Student: The target is ribosome-binding factor A from Actinomycetota: MSDARTRKIEARLKEIVGDEVASLSDPRLKGLVTVTGVRVSPNLSHATVFYSLLAGGDPEEAREGLQSAAGRIQAAVGAQTRLKRTPRLRFEPDPTVERVTRIQRTLREVSGEDGDGNGTQE

The starting binder is this nanobody: EVQLVESGGGLVQPGRSLTLSCAASGFTLRNDVSGWYRQAPGKQRELVAAINIGKSEYADSVKGRFTISRDNAKNSIYLQMNSLRPEDTALYYCARFISYLFNNYWVWGQGTQVTVSS

A model of the two together, with the target as the first chain:
Amino acid sequence: MSDARTRKIEARLKEIVGDEVASLSDPRLKGLVTVTGVRVSPNLSHATVFYSLLAGGDPEEAREGLQSAAGRIQAAVGAQTRLKRTPRLRFEPDPTVERVTRIQRTLREVSGEDGDGNGTQE
Amino acid sequence: EVQLVESGGGLVQPGRSLTLSCAASGFTLRNDVSGWYRQAPGKQRELVAAINIGKSEYADSVKGRFTISRDNAKNSIYLQMNSLRPEDTALYYCARFISYLFNNYWVWGQGTQVTVSS
């Protein structure tokens, strides 16, 4: 049974890790870093934390800052869960957030465009 | 089902202050990013300020004059705008990044007009 229990663990980890990440002050974490998801390995030994930058910053610098804080974040996970062992954290940028943002921007532009009417095609 | 409703816009003289409010329904404000964007006529929408649980960020043009804040109990964010200038005239939008499980998306309000004119 890896689906329902795994999703509950992932949701809890997302909450804990998200709170810790939001409080980090590392200068490599410019912009607002948000945790968009957590996936755990079947045996709960590892967890991949997906993140996005939503107000500037560089995703690879953010990965470095997050990874440097991994021990601190893992300690918070250990203190706030009853897992027998704390999953080892990996951090990956979440490219799907940019795609969703683009869709919403496009819909807004269609409905609210000034209608300059140039009709230029590219 | 998340909806954002902005309020507090209006016509003010340069140098005065306004407070914008944005109430969200549906989800609570935890570690999600929320923010204020503005769009002046003929210009692209630009970030004004953004906030999550631990940090806030500001456009350079408003640093020191504007303050974003949040009230989790009211599921709301605010923008305190001091020392307003004519250049701050724009339609101000509240935006919230919603992250629930792996459903990630932006929600936008309808906007509230701020006009700074002598």

Where do they meet?

Tutor: The site spans a helix carrying target K14, E15 and D19, a hydrophobic patch around target L32 and L54, the strand from target T34 to R39, and the region around target V97. Numbering is sequential along each chain, with no antibody scheme. The structures and outcomes are all predictions, with no affinity measurements behind them.

Student: Binder N52, in CDR2, hydrogen-bonds to the backbone of target V33. Does N52->D make the binder less effective?

Tutor: Yes, it is predicted to be less effective. No reliable pose emerges, but aspartate lacks asparagine's hydrogen-bond donor, and its charge may be costly here.

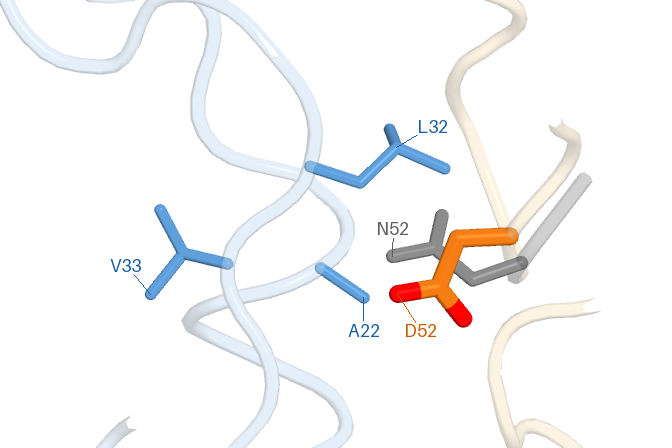
N52->D beside target A22, L32 and V33, with the old side chain gray, the new one orange and target residues blue. Dashes in these pictures mark polar contacts in a single prediction; the description keeps to bonds found in a majority of the models.

Student: Binder I51 grazes target L32, next to N52 and its hydrogen bond. Does I51->Y with N52->V improve binding, or is it a liability?

Tutor: It's a predicted liability, and the placement is uncertain. Valine cannot make that side-chain bond and tyrosine may crowd the loop; either could be responsible.

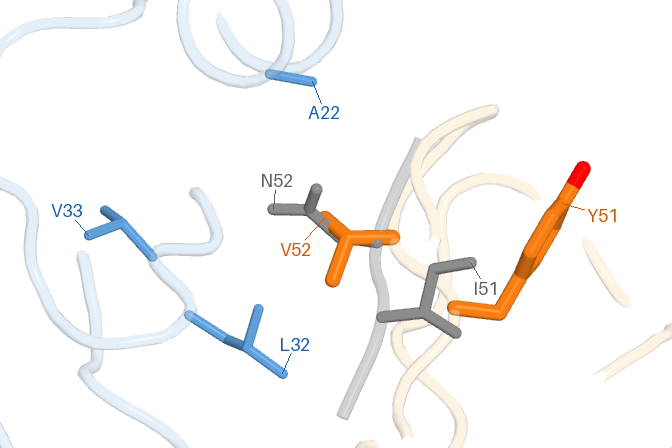
I51->Y and N52->V near target A22, L32 and V33.

Student: Binder A50 lightly touches target L32 and A55. Is the A50->S variant stronger or weaker than the start?

Tutor: Weaker, by prediction, with no dependable pose. A hydroxyl may be unwelcome beside these nonpolar residues.

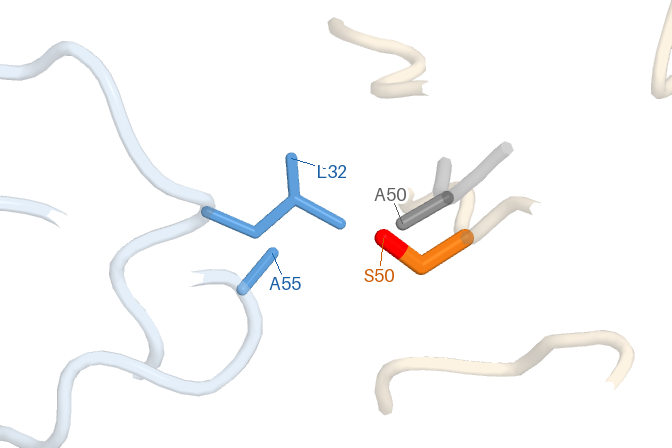
A50->S near target L32 and A55.

Student: Binder I53 rests against target A22. Which way does I53->N shift affinity?

Tutor: Downward; affinity is expected to drop. The complex is unresolved, though losing a hydrophobic contact is a plausible cause. The start remains the incumbent, the best design so far, on which each round builds.

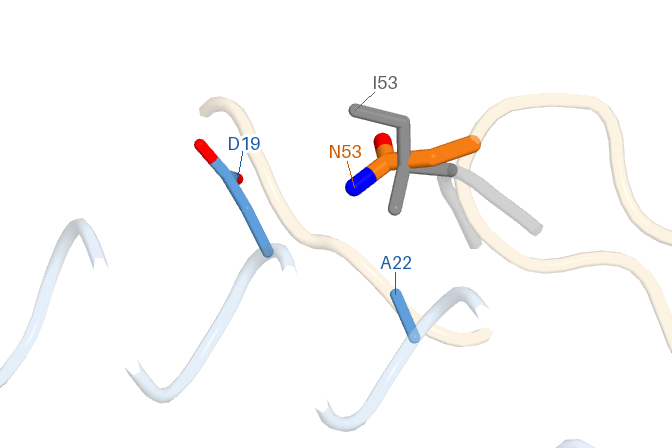
I53->N near target D19 and A22.

Student: Binder L29, in CDR1, has no lasting target contact, and Y100, in CDR3, brushes target K14. Tell me what L29->E with Y100->F does to affinity.

Tutor: It raises predicted affinity, and both changes carry forward. Binder E29 forms a salt bridge with target K14, F100 makes no steady contact, and binder N104 gains a hydrogen bond to target D94. Charge pairing is an appealing explanation, but this round cannot apportion credit between the changes.

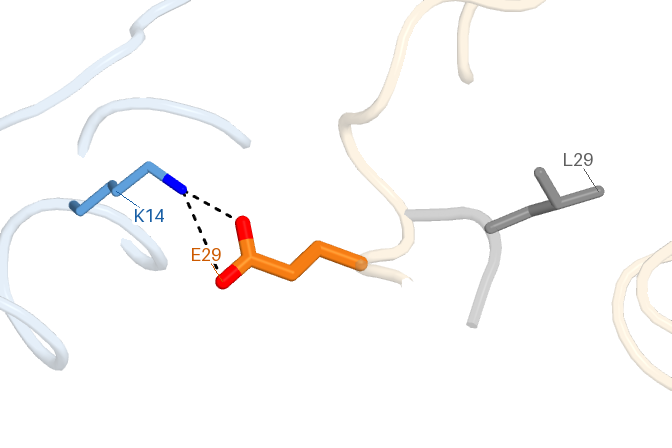
L29->E beside target K14.

Student: Binder A50 grazes target L32, while K55 hydrogen-bonds to the backbone of target L24 and L29. Does A50->V with K55->W make the incumbent less effective?

Tutor: Yes, in the model. The pose shifts, V50 has no stable contact, and W55 lies against target A22 without the backbone bonds. Binder E57 loses target G31, and binder F102 trades target R39 for P95. Lysine probably suits backbone carbonyls better, although valine may share the blame.

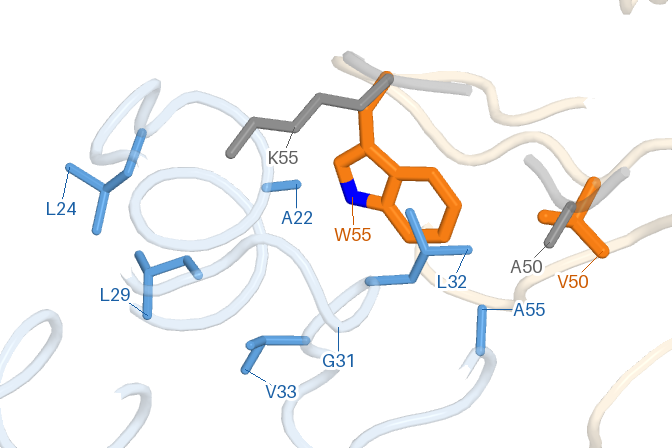
A50->V and K55->W among target A22, L24, L29 and L32.

Student: Binder N31 hydrogen-bonds to target D19, and K55 has its backbone bonds. Is N31->T with K55->W an improvement or a liability?

Tutor: A large predicted liability, leaving no trustworthy pose. Disturbing hydrogen bonds in CDR1 and CDR2 together may remove too much support.

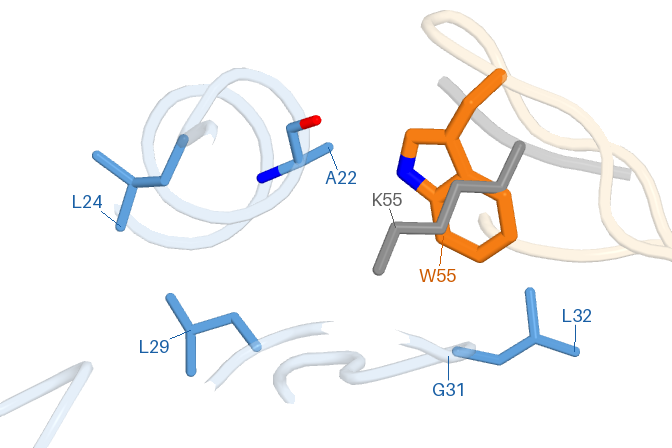
K55->W near target A22, L24, L29 and G31.

Student: Binder F97 packs against target T34, T36, L54 and V97, while L101 has no regular partner. Is the variant with F97->W and L101->F stronger or weaker?

Tutor: It is computed to be weaker. In a shifted pose, W97 keeps target L54 and V97 but loses the threonines, and F101 only skims target R7 and R39. The larger indole may fit poorly, though its effect isn't isolated.

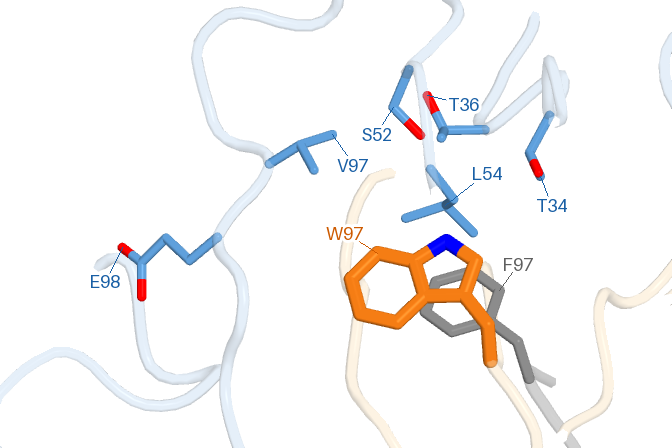
F97->W among target T34, T36, L54 and V97.

Student: Binder R30 forms a salt bridge with target D19, and F102 leans on target R39. Predict how R30->Y with F102->Y shifts affinity.

Tutor: Downward, in the prediction. The pose moves, Y30 packs against target D19, and Y102 meets target R7 and R39 and hydrogen-bonds to E10. Binder N104 loses its contact with target T36 and its bond to T96. The gains apparently don't repay those losses and the missing salt bridge.

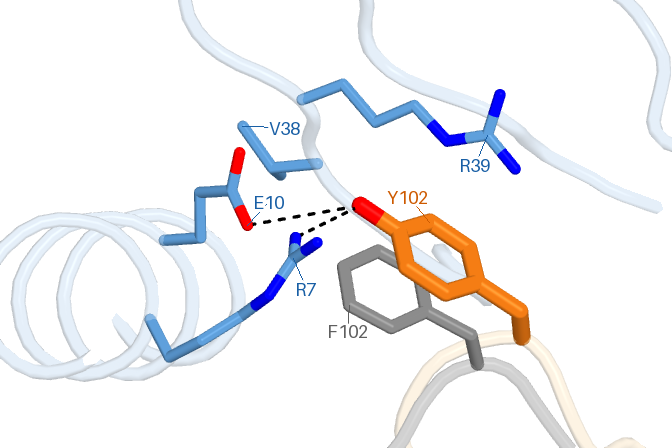
F102->Y near target R7, E10 and R39.

Student: What does F102->Q alone, replacing that ring against target R39, do to affinity?

Tutor: It lowers modelled affinity. Q102 hardly reaches target R39, and as the binder shifts, N104 loses its bond to target T96. Binder I53 gains contact with target D19, and binder S99 a bond to target K14, but these seem not to replace the ring's packing.

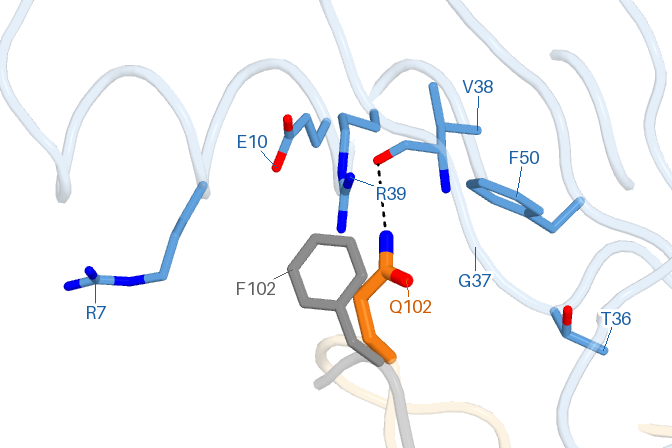
F102->Q near target G37, V38, R39 and F50.

Student: In the incumbent, N52 only brushes target A22, L32 and V33, and L101 still lacks a steady contact. Does N52->D with L101->G make the binder less effective?

Tutor: Yes, far less by prediction, with no credible pose. Aspartate is already unfavorable alone in the starting design, and glycine may also loosen CDR3.

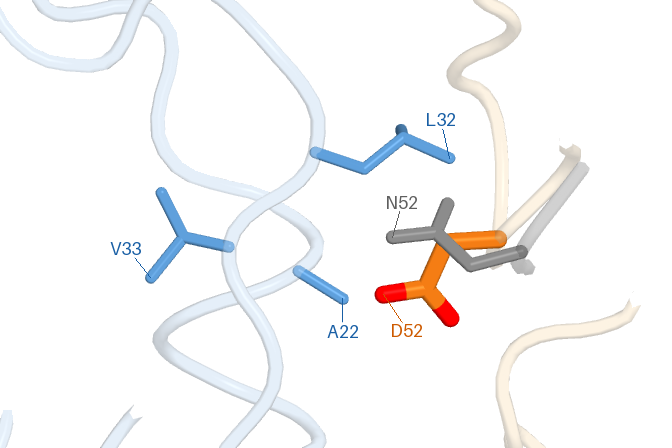
N52->D beside target A22, L32 and V33.

Student: At that same lightly touching position, does N52->F help or hurt?

Tutor: It hurts predicted binding greatly. No clear pose shows why, and asparagine's faint contacts don't explain it. The position may need a small, neutral, polar side chain.

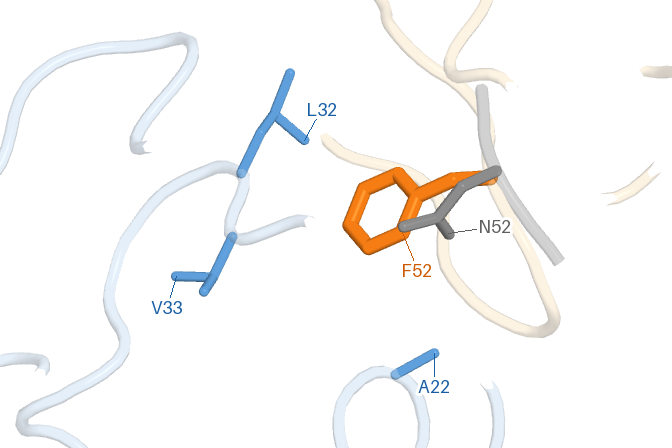
N52->F beside target A22, L32 and V33.

Student: Binder N31 bonds to target D19, and F102 lies on target R39. Is the variant with N31->T and F102->D stronger or weaker?

Tutor: Far weaker, as modelled, and it cannot be placed reliably. Aspartate might seem a natural partner for arginine, but any attraction probably fails to offset removing the ring and altering N31.

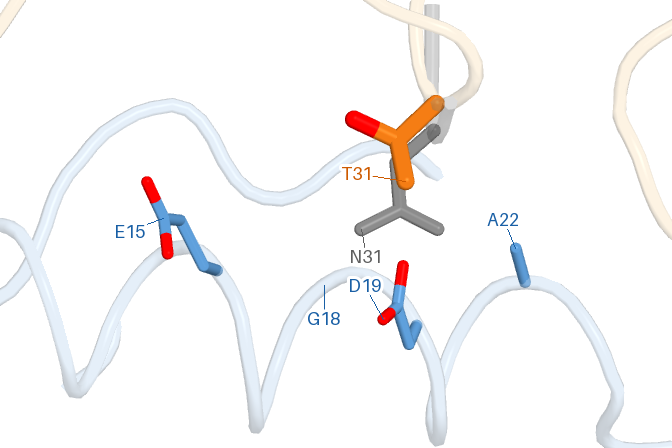
N31->T near target E15, G18, D19 and A22.

Student: Binder V33 sits against target L32 and L54, and I53 now just grazes target A22. Which way does V33->F with I53->F shift affinity?

Tutor: Upward; affinity is expected to rise, and this becomes the incumbent. F33 covers target L32, L54 and A55, while F53 lies along target E15, G18 and D19. The rings plausibly fill space better, with the glycine leaving room on the helix.

The pose shifts too. Binder K55 gains a bond to the backbone of target G31, binder L101 meets target R7, and binder R45 nears the like-charged target R108. Binder R30 and N31 lose their bonds to target D19, and binder N104 leaves target T36.

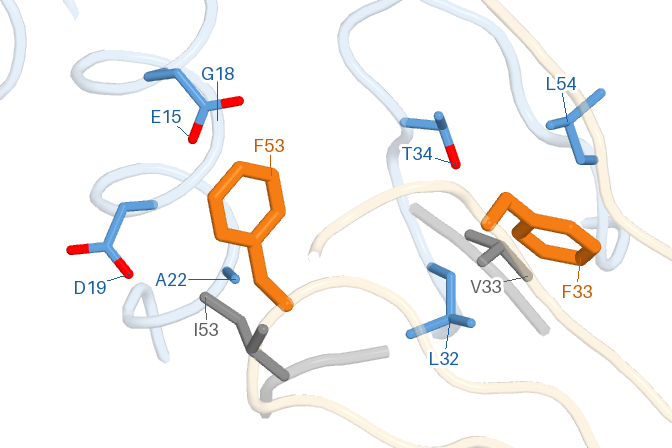
V33->F and I53->F among target E15, G18, D19, L32 and L54.

Student: With binder F33 on target L32, L54 and A55, tell me what reverting it, F33->V, does to affinity.

Tutor: It lowers predicted affinity sharply, and no convincing pose remains, so F33 stays. This single change shows that the ring matters, at least alongside F53, probably because valine covers too little of the hydrophobic patch.

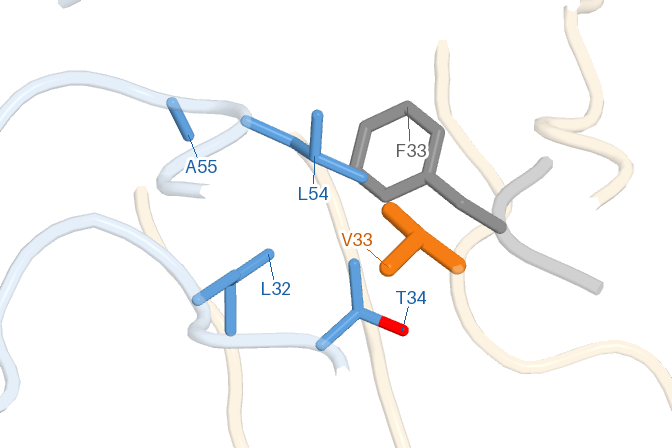
F33->V near target L32, T34, L54 and A55.

Student: Binder F102 now packs along target G37, V38 and R39, and W106 hydrogen-bonds to target T101. Does F102->Y with W106->N make the binder less effective?

Tutor: Yes, it is predicted to be much less effective, and its pose is uncertain. Asparagine may be too short to replace tryptophan, and the added hydroxyl may disturb packing at 102.

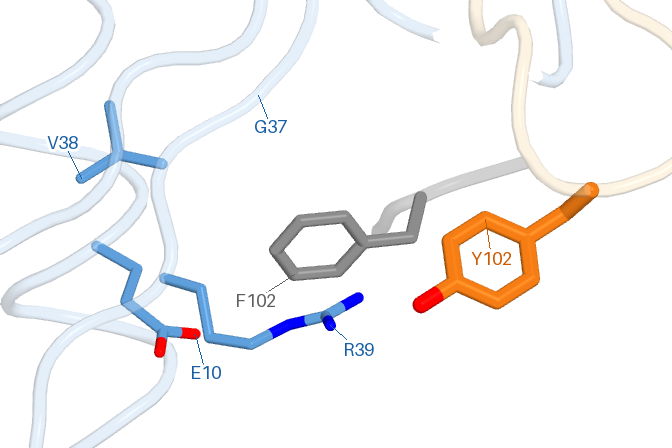
F102->Y near target E10, G37, V38 and R39.

Student: Binder F53 lies on target E15, G18 and D19. Does F53->H improve binding, or is it a liability?

Tutor: It improves predicted binding and joins the incumbent. H53 keeps those contacts and adds a hydrogen bond to target D19, while binder W106 gains a backbone hydrogen bond with target Q104. Histidine likely suits this acidic surface because it is both a flat ring and a donor.

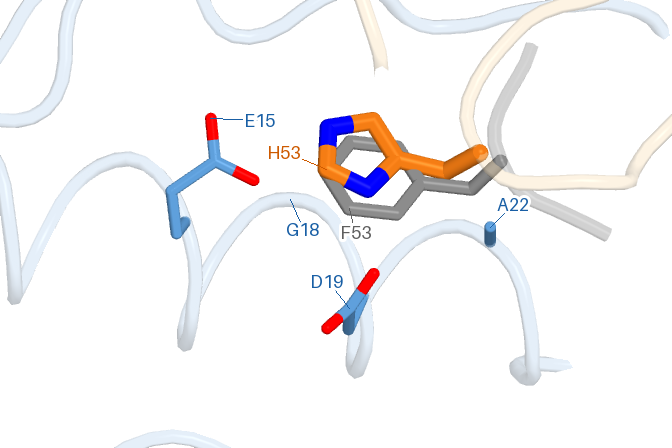
F53->H beside target E15, G18, D19 and A22.

Student: Binder F102 now nestles against target F50, P95 and T96, and N104 hydrogen-bonds to target D94 and T96. Is the variant with F102->I and N104->G stronger or weaker?

Tutor: Much weaker by computation, without a reliable pose, so the incumbent stands. Glycine removes the bonding side chain and isoleucine the aromatic face; both may contribute.

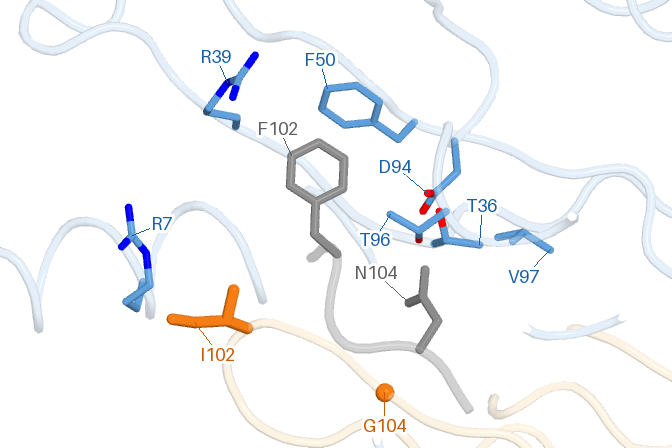
F102->I and N104->G near target F50, D94 and T96.

Student: Which design ranks best overall?

Tutor: The one carrying L29->E, V33->F, I53->H and Y100->F, predicted to bind far better than the start and in a confident pose: EVQLVESGGGLVQPGRSLTLSCAASGFTERNDFSGWYRQAPGKQRELVAAINHGKSEYADSVKGRFTISRDNAKNSIYLQMNSLRPEDTALYYCARFISFLFNNYWVWGQGTQVTVSS

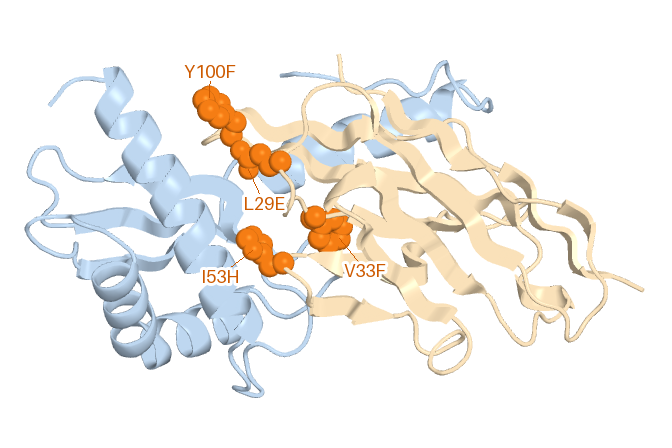
The final complex, with the target pale blue, the binder pale orange and side chains differing from the start as orange spheres.

Student: So what does this target want from a binder?

Tutor: The predictions most clearly favor phenylalanine at binder 33, over target L32, L54 and A55, and histidine at 53, bonding to target D19. Single changes also support a small nonpolar residue at binder 50, asparagine at 52 and phenylalanine at 102, whose partners vary with the pose.

Evidence from paired changes is less certain. It favors binder E29 opposite target K14, binder K55 donating to the target's loop backbone, and binder F97 against target L54 and V97. It also supports keeping the hydrogen bonds of binder N31, N104 and W106, which in the best design reach target E15, D94 and T101 respectively.

The predictions discourage acidic or hydrophobic replacements at binder 52, shrinking 33, and trading the ring at 102 for a polar side chain. Bulk alone is no guide, since every variant with tryptophan at 55 or 97 ranks lower.